The starting design was an 83-residue helical minibinder with no reliably predicted position on its target, a bacterial BrnT family toxin. All structures and binding outcomes here were computed rather than measured, and experiments might disagree.

Target sequence: MPSDIVCTVQENYVEHYSLGMEFEWDETKAATNQKKHGVSFEEAKTVFDNPLALIFDDEEHSVDEHREIIIGHSRNNRLLLVSYTERPNAIRIISARLATRREREDYEQNAF

Starting binder sequence: GFIDALRERARELAREIEAGGPGAARAASARRTVLAYLEDLEADGRDPSDLPAALSSPRHRAYLRVLRRWLPREFVERYLRRQ

The predicted pose of the binder on its target:
Amino acid sequence: MPSDIVCTVQENYVEHYSLGMEFEWDETKAATNQKKHGVSFEEAKTVFDNPLALIFDDEEHSVDEHREIIIGHSRNNRLLLVSYTERPNAIRIISARLATRREREDYEQNAF
Amino acid sequence: GFIDALRERARELAREIEAGGPGAARAASARRTVLAYLEDLEADGRDPSDLPAALSSPRHRAYLRVLRRWLPREFVERYLRRQ
């Protein structure tokens, strides 16, 4: 109910829910990501519900904040890499794209 | 045993999630995998004591590949030897 809304908007982010997790992202970055990679952040968040997804630290991009990468199939059955960081009360999606052929091969062999 | 180890791991992961520290998202993902695996085993109707037949399934191997970091050491050693 919008009048009872407890939706927290932090820095232009829209709260999104998936199986007990709260998500946030910058809508401008989401639009840019969709144009650049053909992946919406709504689809990207569904990867977090995939029990076969794998999570890795993103050491290259963790200079000022801890960034992680989750790789797994979305609800639309596309293998995605999603860059994110944990916030106190949400997962902040930073970018999302399709896995390359090499990344798919590595994922299938569980080499990550 | 095998099922007890999975249940124990799920409880440990739940406590880590409640603590809310770094890695909570990873713990939530891992717990989801453990619970989904337990559900698949129950839905498959298999006796947990018949693990050799279950381990031949590609789906079972996929779960174990994801879970190998969080399963008890002796469990991992038992199943990794069959590579």

## Mutant 1: R26L

R26L replaced Arg26 in the binder's second helix, which had no assignable contacts while the pose was uncertain. The edit likely made the binder looser than the starting design and was dropped. The mutant's pose was also uncertain, so contacts could not explain the loss.

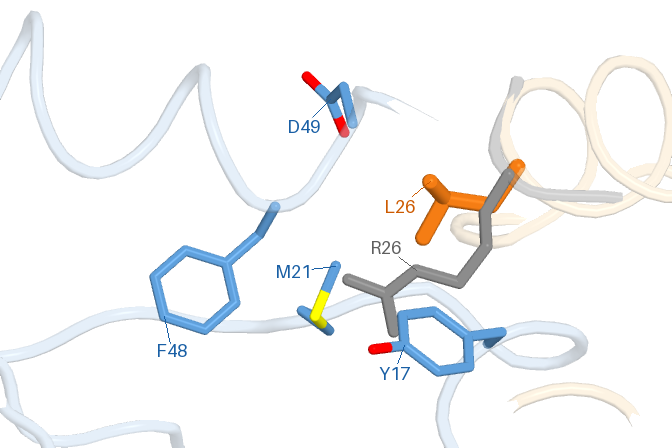
R26L, with the old binder overlaid on the new pose, the old side chain gray, the new one orange, and target Tyr17, Met21, Phe48 and Asp49 blue. These views use one predicted model apiece and draw its polar contacts as dashes; the description keeps to bonds found in a majority of the models.

## Mutant 2: A24V

A24V enlarged Ala24, another second-helix residue without assignable contacts. The predicted effect was strongly favorable for binding, and this mutant became the running best. The binder now took a defined position, with the Val24 backbone hydrogen-bonded to target Glu86. Alanine has the same backbone, so that bond alone did not explain the gain; a larger hydrophobic side chain may have helped seat this end of the helix.

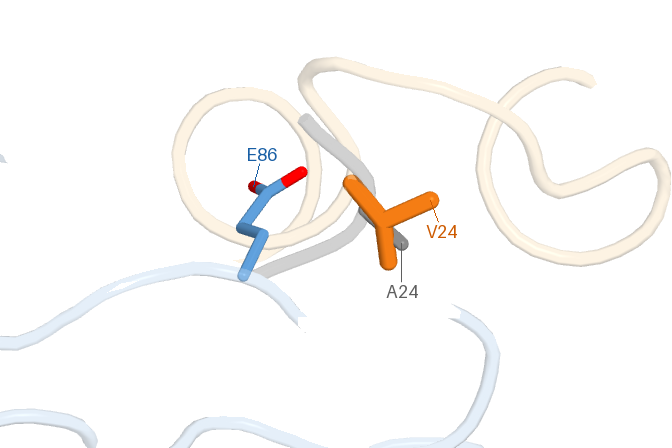
A24V beside target Glu86, with the old binder overlaid on the new pose.

## Mutant 3: A62V

A62V altered the binder's third helix, where Ala62 rested against target Leu52. Predicted binding strength was lower than for the running best, so alanine stayed. Val62 still met Leu52, but binder Tyr63 lost its contact with target Pro51, suggesting that the branched side chain disturbed a close fit.

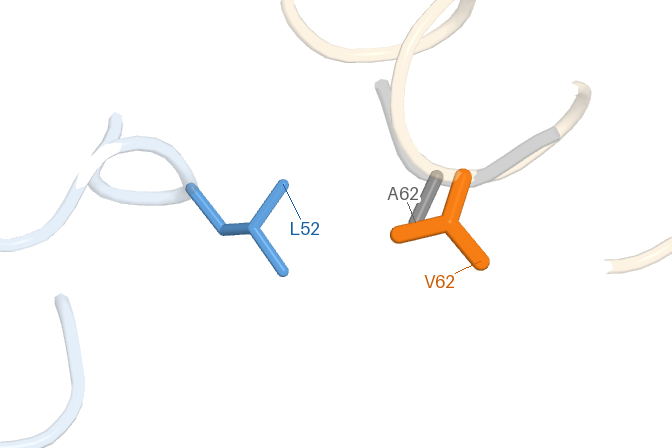
A62V beside target Leu52.

## Mutant 4: G21K

G21K replaced a binder loop glycine that grazed target Glu86. The modelled interface was about as stable as before, and the edit was not kept. Lys21 likewise only brushed Glu86. Binder Ala25 lost its packing and hydrogen bond with Glu86, while binder Arg32 gained a bond to the backbone of target Asp49, perhaps an even trade.

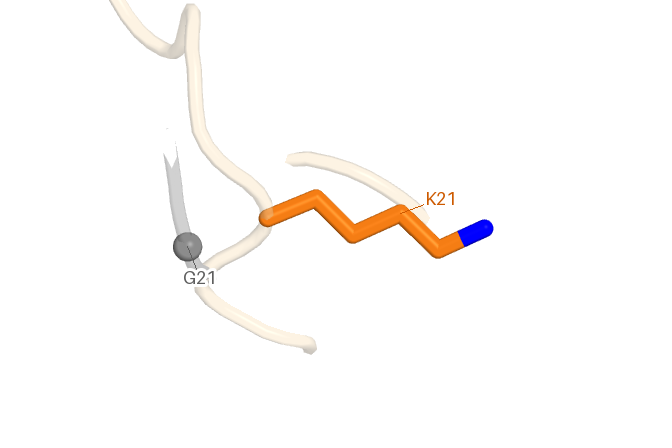
G21K, with no target residue near enough to draw.

## Mutant 5: V24L

V24L lengthened binder Val24, whose backbone bonded to target Glu86. It was predicted to make the binder neither tighter nor looser, and valine stayed. Leu24 made the same backbone bond, suggesting that either hydrophobic shape could serve here.

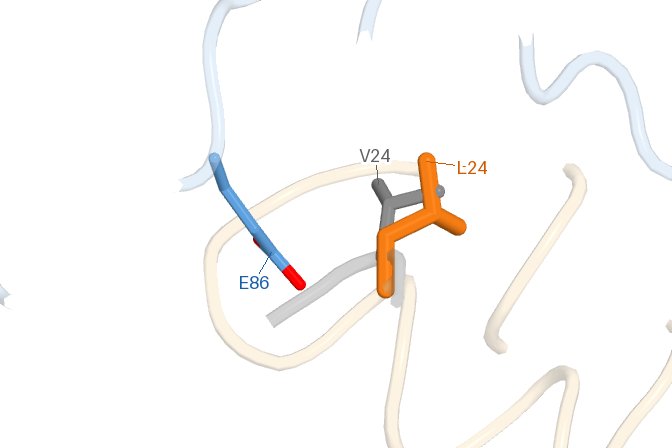
V24L beside target Glu86.

## Mutant 6: A36I

A36I enlarged Ala36, which lay against target Pro51 from the binder's second helix. The computed effect was strongly unfavorable for binding, and the edit was rejected. The binder could no longer be placed reliably. Isoleucine probably needed more room than the helix's close approach to Pro51 allowed.

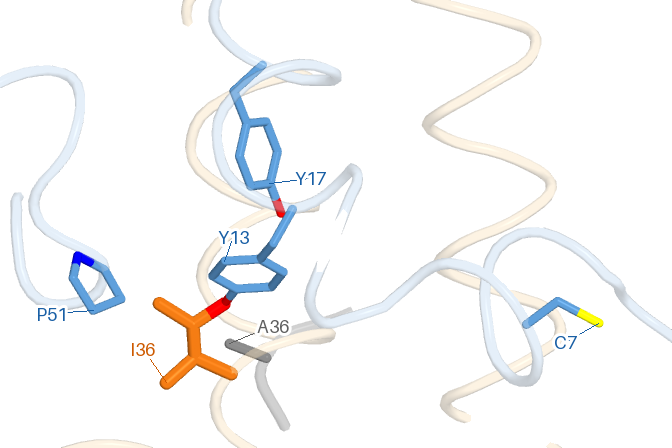
A36I with target Cys7, Tyr13, Tyr17 and Pro51.

## Mutant 7: T33I

T33I changed binder Thr33, one turn earlier, which sat against target Pro51 and hydrogen-bonded to its backbone. Predicted binding strength was far lower than for the running best, so threonine stayed. No dependable pose remained. Isoleucine removed the hydroxyl and added bulk, and either could have contributed.

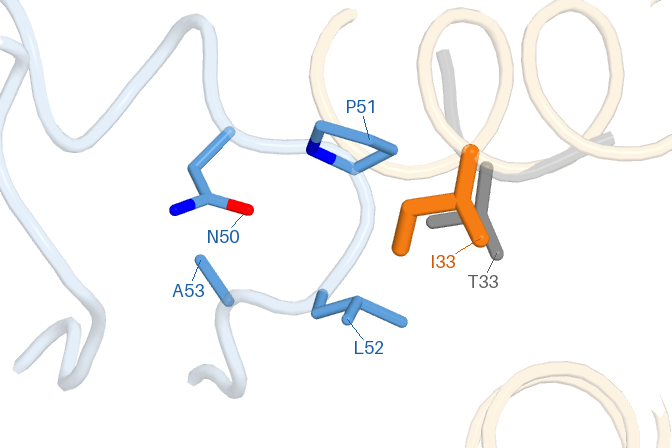
T33I overlaid on the earlier pose, with target Asn50, Pro51, Leu52 and Ala53.

## Mutant 8: R32S

R32S shortened Arg32 in the binder's second helix, which bonded to the backbone of target Phe48 and leaned on Asp49. The modelled interface was less stable, and the edit was discarded. Ser32 only skimmed target Asp49, Asn50 and Pro51; the binder shifted, and its Arg65 met target Ala111. Serine was presumably too short to replace arginine's hydrogen bond and packing.

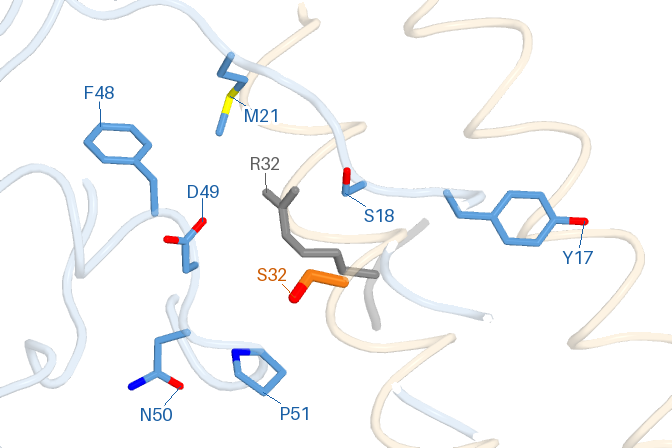
R32S with nearby target residues including Phe48, Asp49, Asn50 and Pro51.

## Mutant 9: R26Q

R26Q returned to binder Arg26, which now lay against target Ile55 and formed salt bridges with Asp57 and Glu68. The edit was predicted to make the binder much looser and was dropped. The pose became uncertain. Glutamine is shorter and neutral, so losing the positive charge beside two carboxylates was the likely cause.

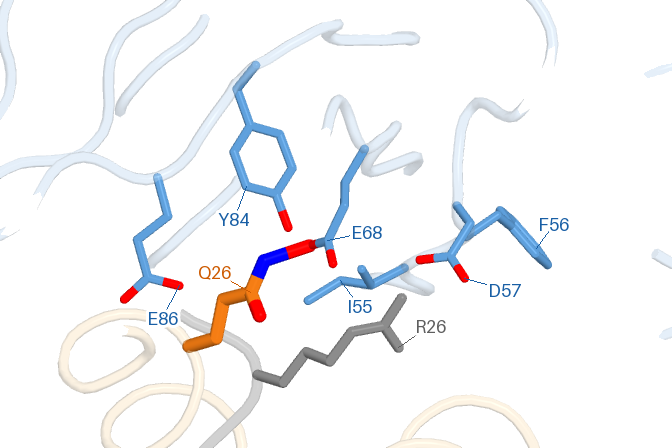
R26Q with nearby target residues including Ile55, Asp57 and Glu68.

## Mutant 10: A25G

A25G removed the methyl group of second-helix Ala25, which touched target Tyr84 and Glu86 and bonded to Glu86 through its own backbone. The predicted effect on binding was strongly unfavorable, and the edit was rejected. The binder lost its defined position. Glycine probably both left a gap and made the helix more flexible.

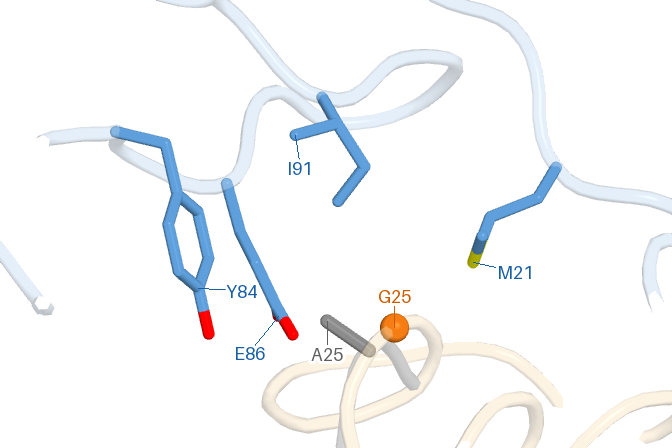
A25G overlaid on the earlier pose, with target Met21, Tyr84, Glu86 and Ile91.

## Mutant 11: T33V

T33V put a methyl group in place of the hydroxyl of binder Thr33, the residue touching and bonding to target Pro51. Computed binding strength was lower than for the running best, and threonine again stayed. Val33 kept the packing but not the hydrogen bond. The pose shifted: binder Ala25 lost its packing against target Glu86, and binder Arg65 traded target Asn110 for Ala111. Because valine is about threonine's size, this suggested that the hydroxyl mattered, with extra bulk possibly explaining isoleucine's larger penalty.

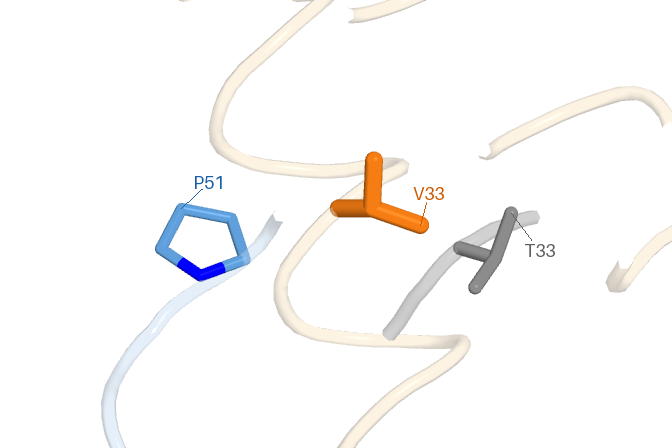
T33V beside target Pro51.

## Mutant 12: R69H

R69H replaced third-helix Arg69, which made only glancing contact with target Leu54, Ile55, Phe56 and Phe112. The modelled interface was more stable, and this mutant became the running best, retaining A24V. His69 nestled against Leu54 and Phe56 and hydrogen-bonded to the Ile55 backbone. A compact ring with polar nitrogens probably suited this hydrophobic strand and its accessible backbone better than a long, charged chain.

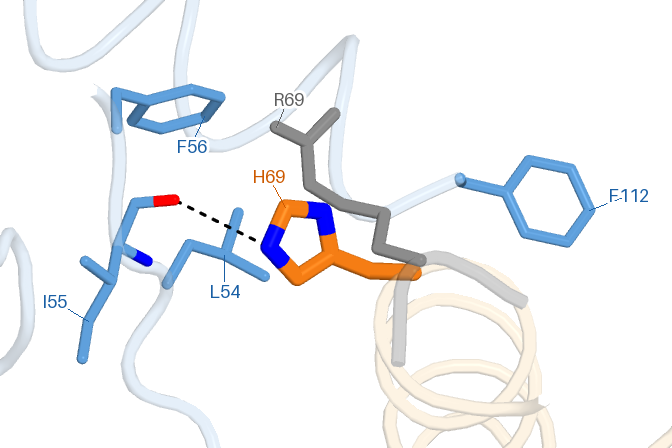
R69H with target Leu54, Ile55, Phe56 and Phe112.

## Mutant 13: G23P

G23P changed binder Gly23, a loop residue just before the second helix whose backbone bonded to target Glu86. The predicted binding was neither tighter nor looser, so glycine stayed. Pro23 lost the bond and only grazed Glu86. Binder Ala25 and Tyr63 also lost their packing against target Glu86 and Pro51, respectively. The contacts did not explain why these losses cost so little.

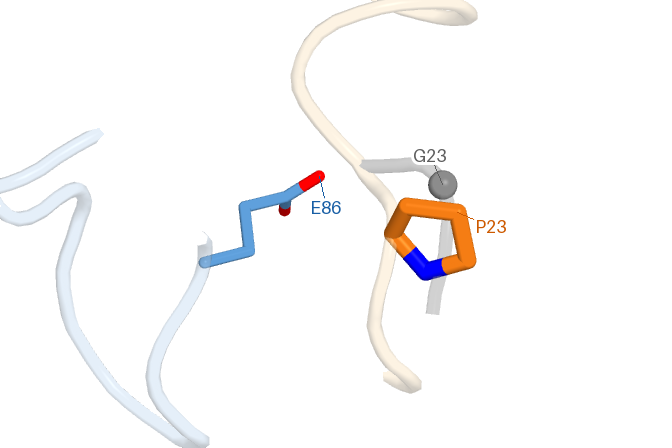
G23P beside target Glu86.

## Mutant 14: A25V

A25V enlarged binder Ala25, which still touched target Tyr84 and Glu86 and made a backbone bond to the latter. The computed effect was favorable for binding, and the edit joined A24V and R69H in the running best. Val25 kept those contacts and also reached target Phe48 and Ile91. It apparently filled a hydrophobic pocket that alanine partly occupied and glycine would leave empty.

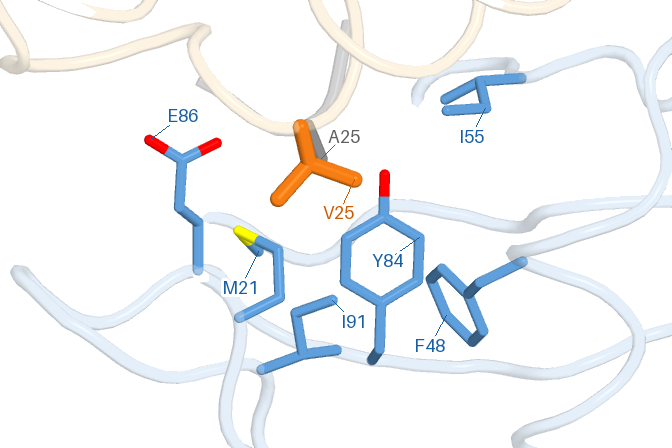
A25V with nearby target residues including Phe48, Tyr84, Glu86 and Ile91.

## Mutant 15: L55E

L55E put a negative charge at binder Leu55, a loop residue with no consistent target contact. Predicted binding strength was about level with the running best, and leucine stayed. Glu55 found no regular partner either, which probably explained the indifference.

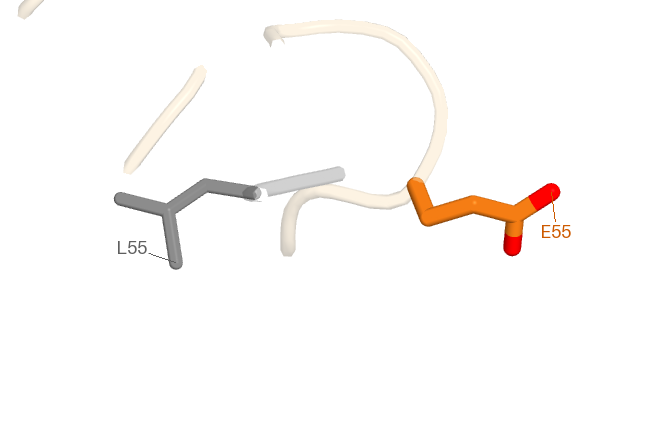
L55E, with the old binder overlaid on the new pose and no target residue near enough to draw.

## Mutant 16: A53S

A53S added a hydroxyl to binder Ala53, another loop residue without a lasting target contact. The modelled interface was about as stable as before, and the edit was not kept. Ser53 did not engage the target, the likely reason for the flat result. Binder Val24 gained a contact with target Met21, without evident benefit.

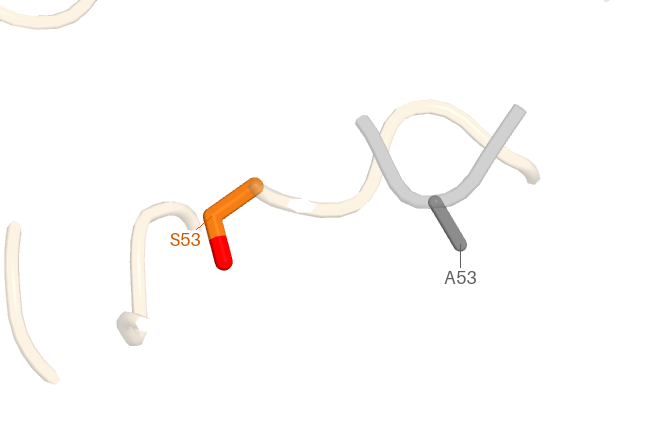
A53S, with the old binder overlaid on the new pose and no target residue within drawing range.

## The resulting design

The best design overall was A24V+A25V+R69H. It had a confidently modelled interface and was predicted to bind far better than the starting design.

Final binder sequence: GFIDALRERARELAREIEAGGPGVVRAASARRTVLAYLEDLEADGRDPSDLPAALSSPRHRAYLRVLRHWLPREFVERYLRRQ

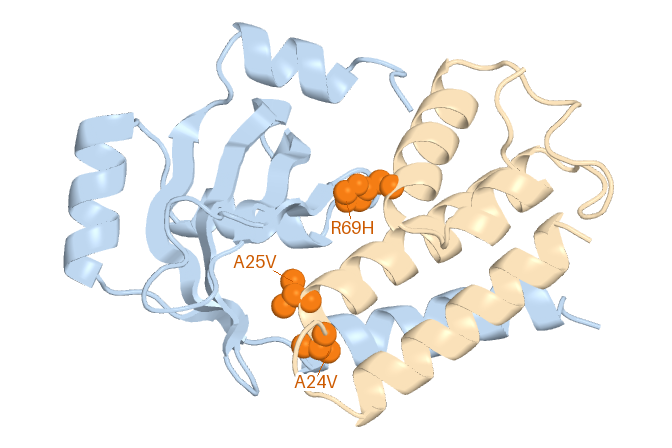
The whole final complex, with the target pale blue, the binder pale orange and the side chains of A24V+A25V+R69H as orange spheres.

## What this target wants

The predictions favored an interface carried by the binder's second and third helices. At the start of the second helix, they favored valine or leucine at position 24, valine at 25 to reach target Phe48, Tyr84 and Ile91, and arginine at 26 to pair with target Asp57 and Glu68. The backbone of binder residues 23 to 25 bonded to target Glu86, although individual bonds there appeared dispensable.

Along target Phe48 to Leu52, the preference was for side chains that could bond to the target's backbone, binder Arg32 and Thr33, and for small ones at close approaches, Ala36 and Ala62. Histidine was favored over arginine at binder position 69, against the target strand from Leu54 to Phe56. Binder Tyr63, Val66 and Trp70 together covered target Pro51, Leu52, Leu54 and Ile55, and binder Arg65 and Arg68 met target Phe112, but these positions were never varied.

The predictions argued against adding bulk at binder positions 36 and 62, placing glycine at 25, removing the charge at 26, shortening 32 or losing the hydroxyl at 33. The loop edits tried at 21, 23, 53 and 55 made little predicted difference.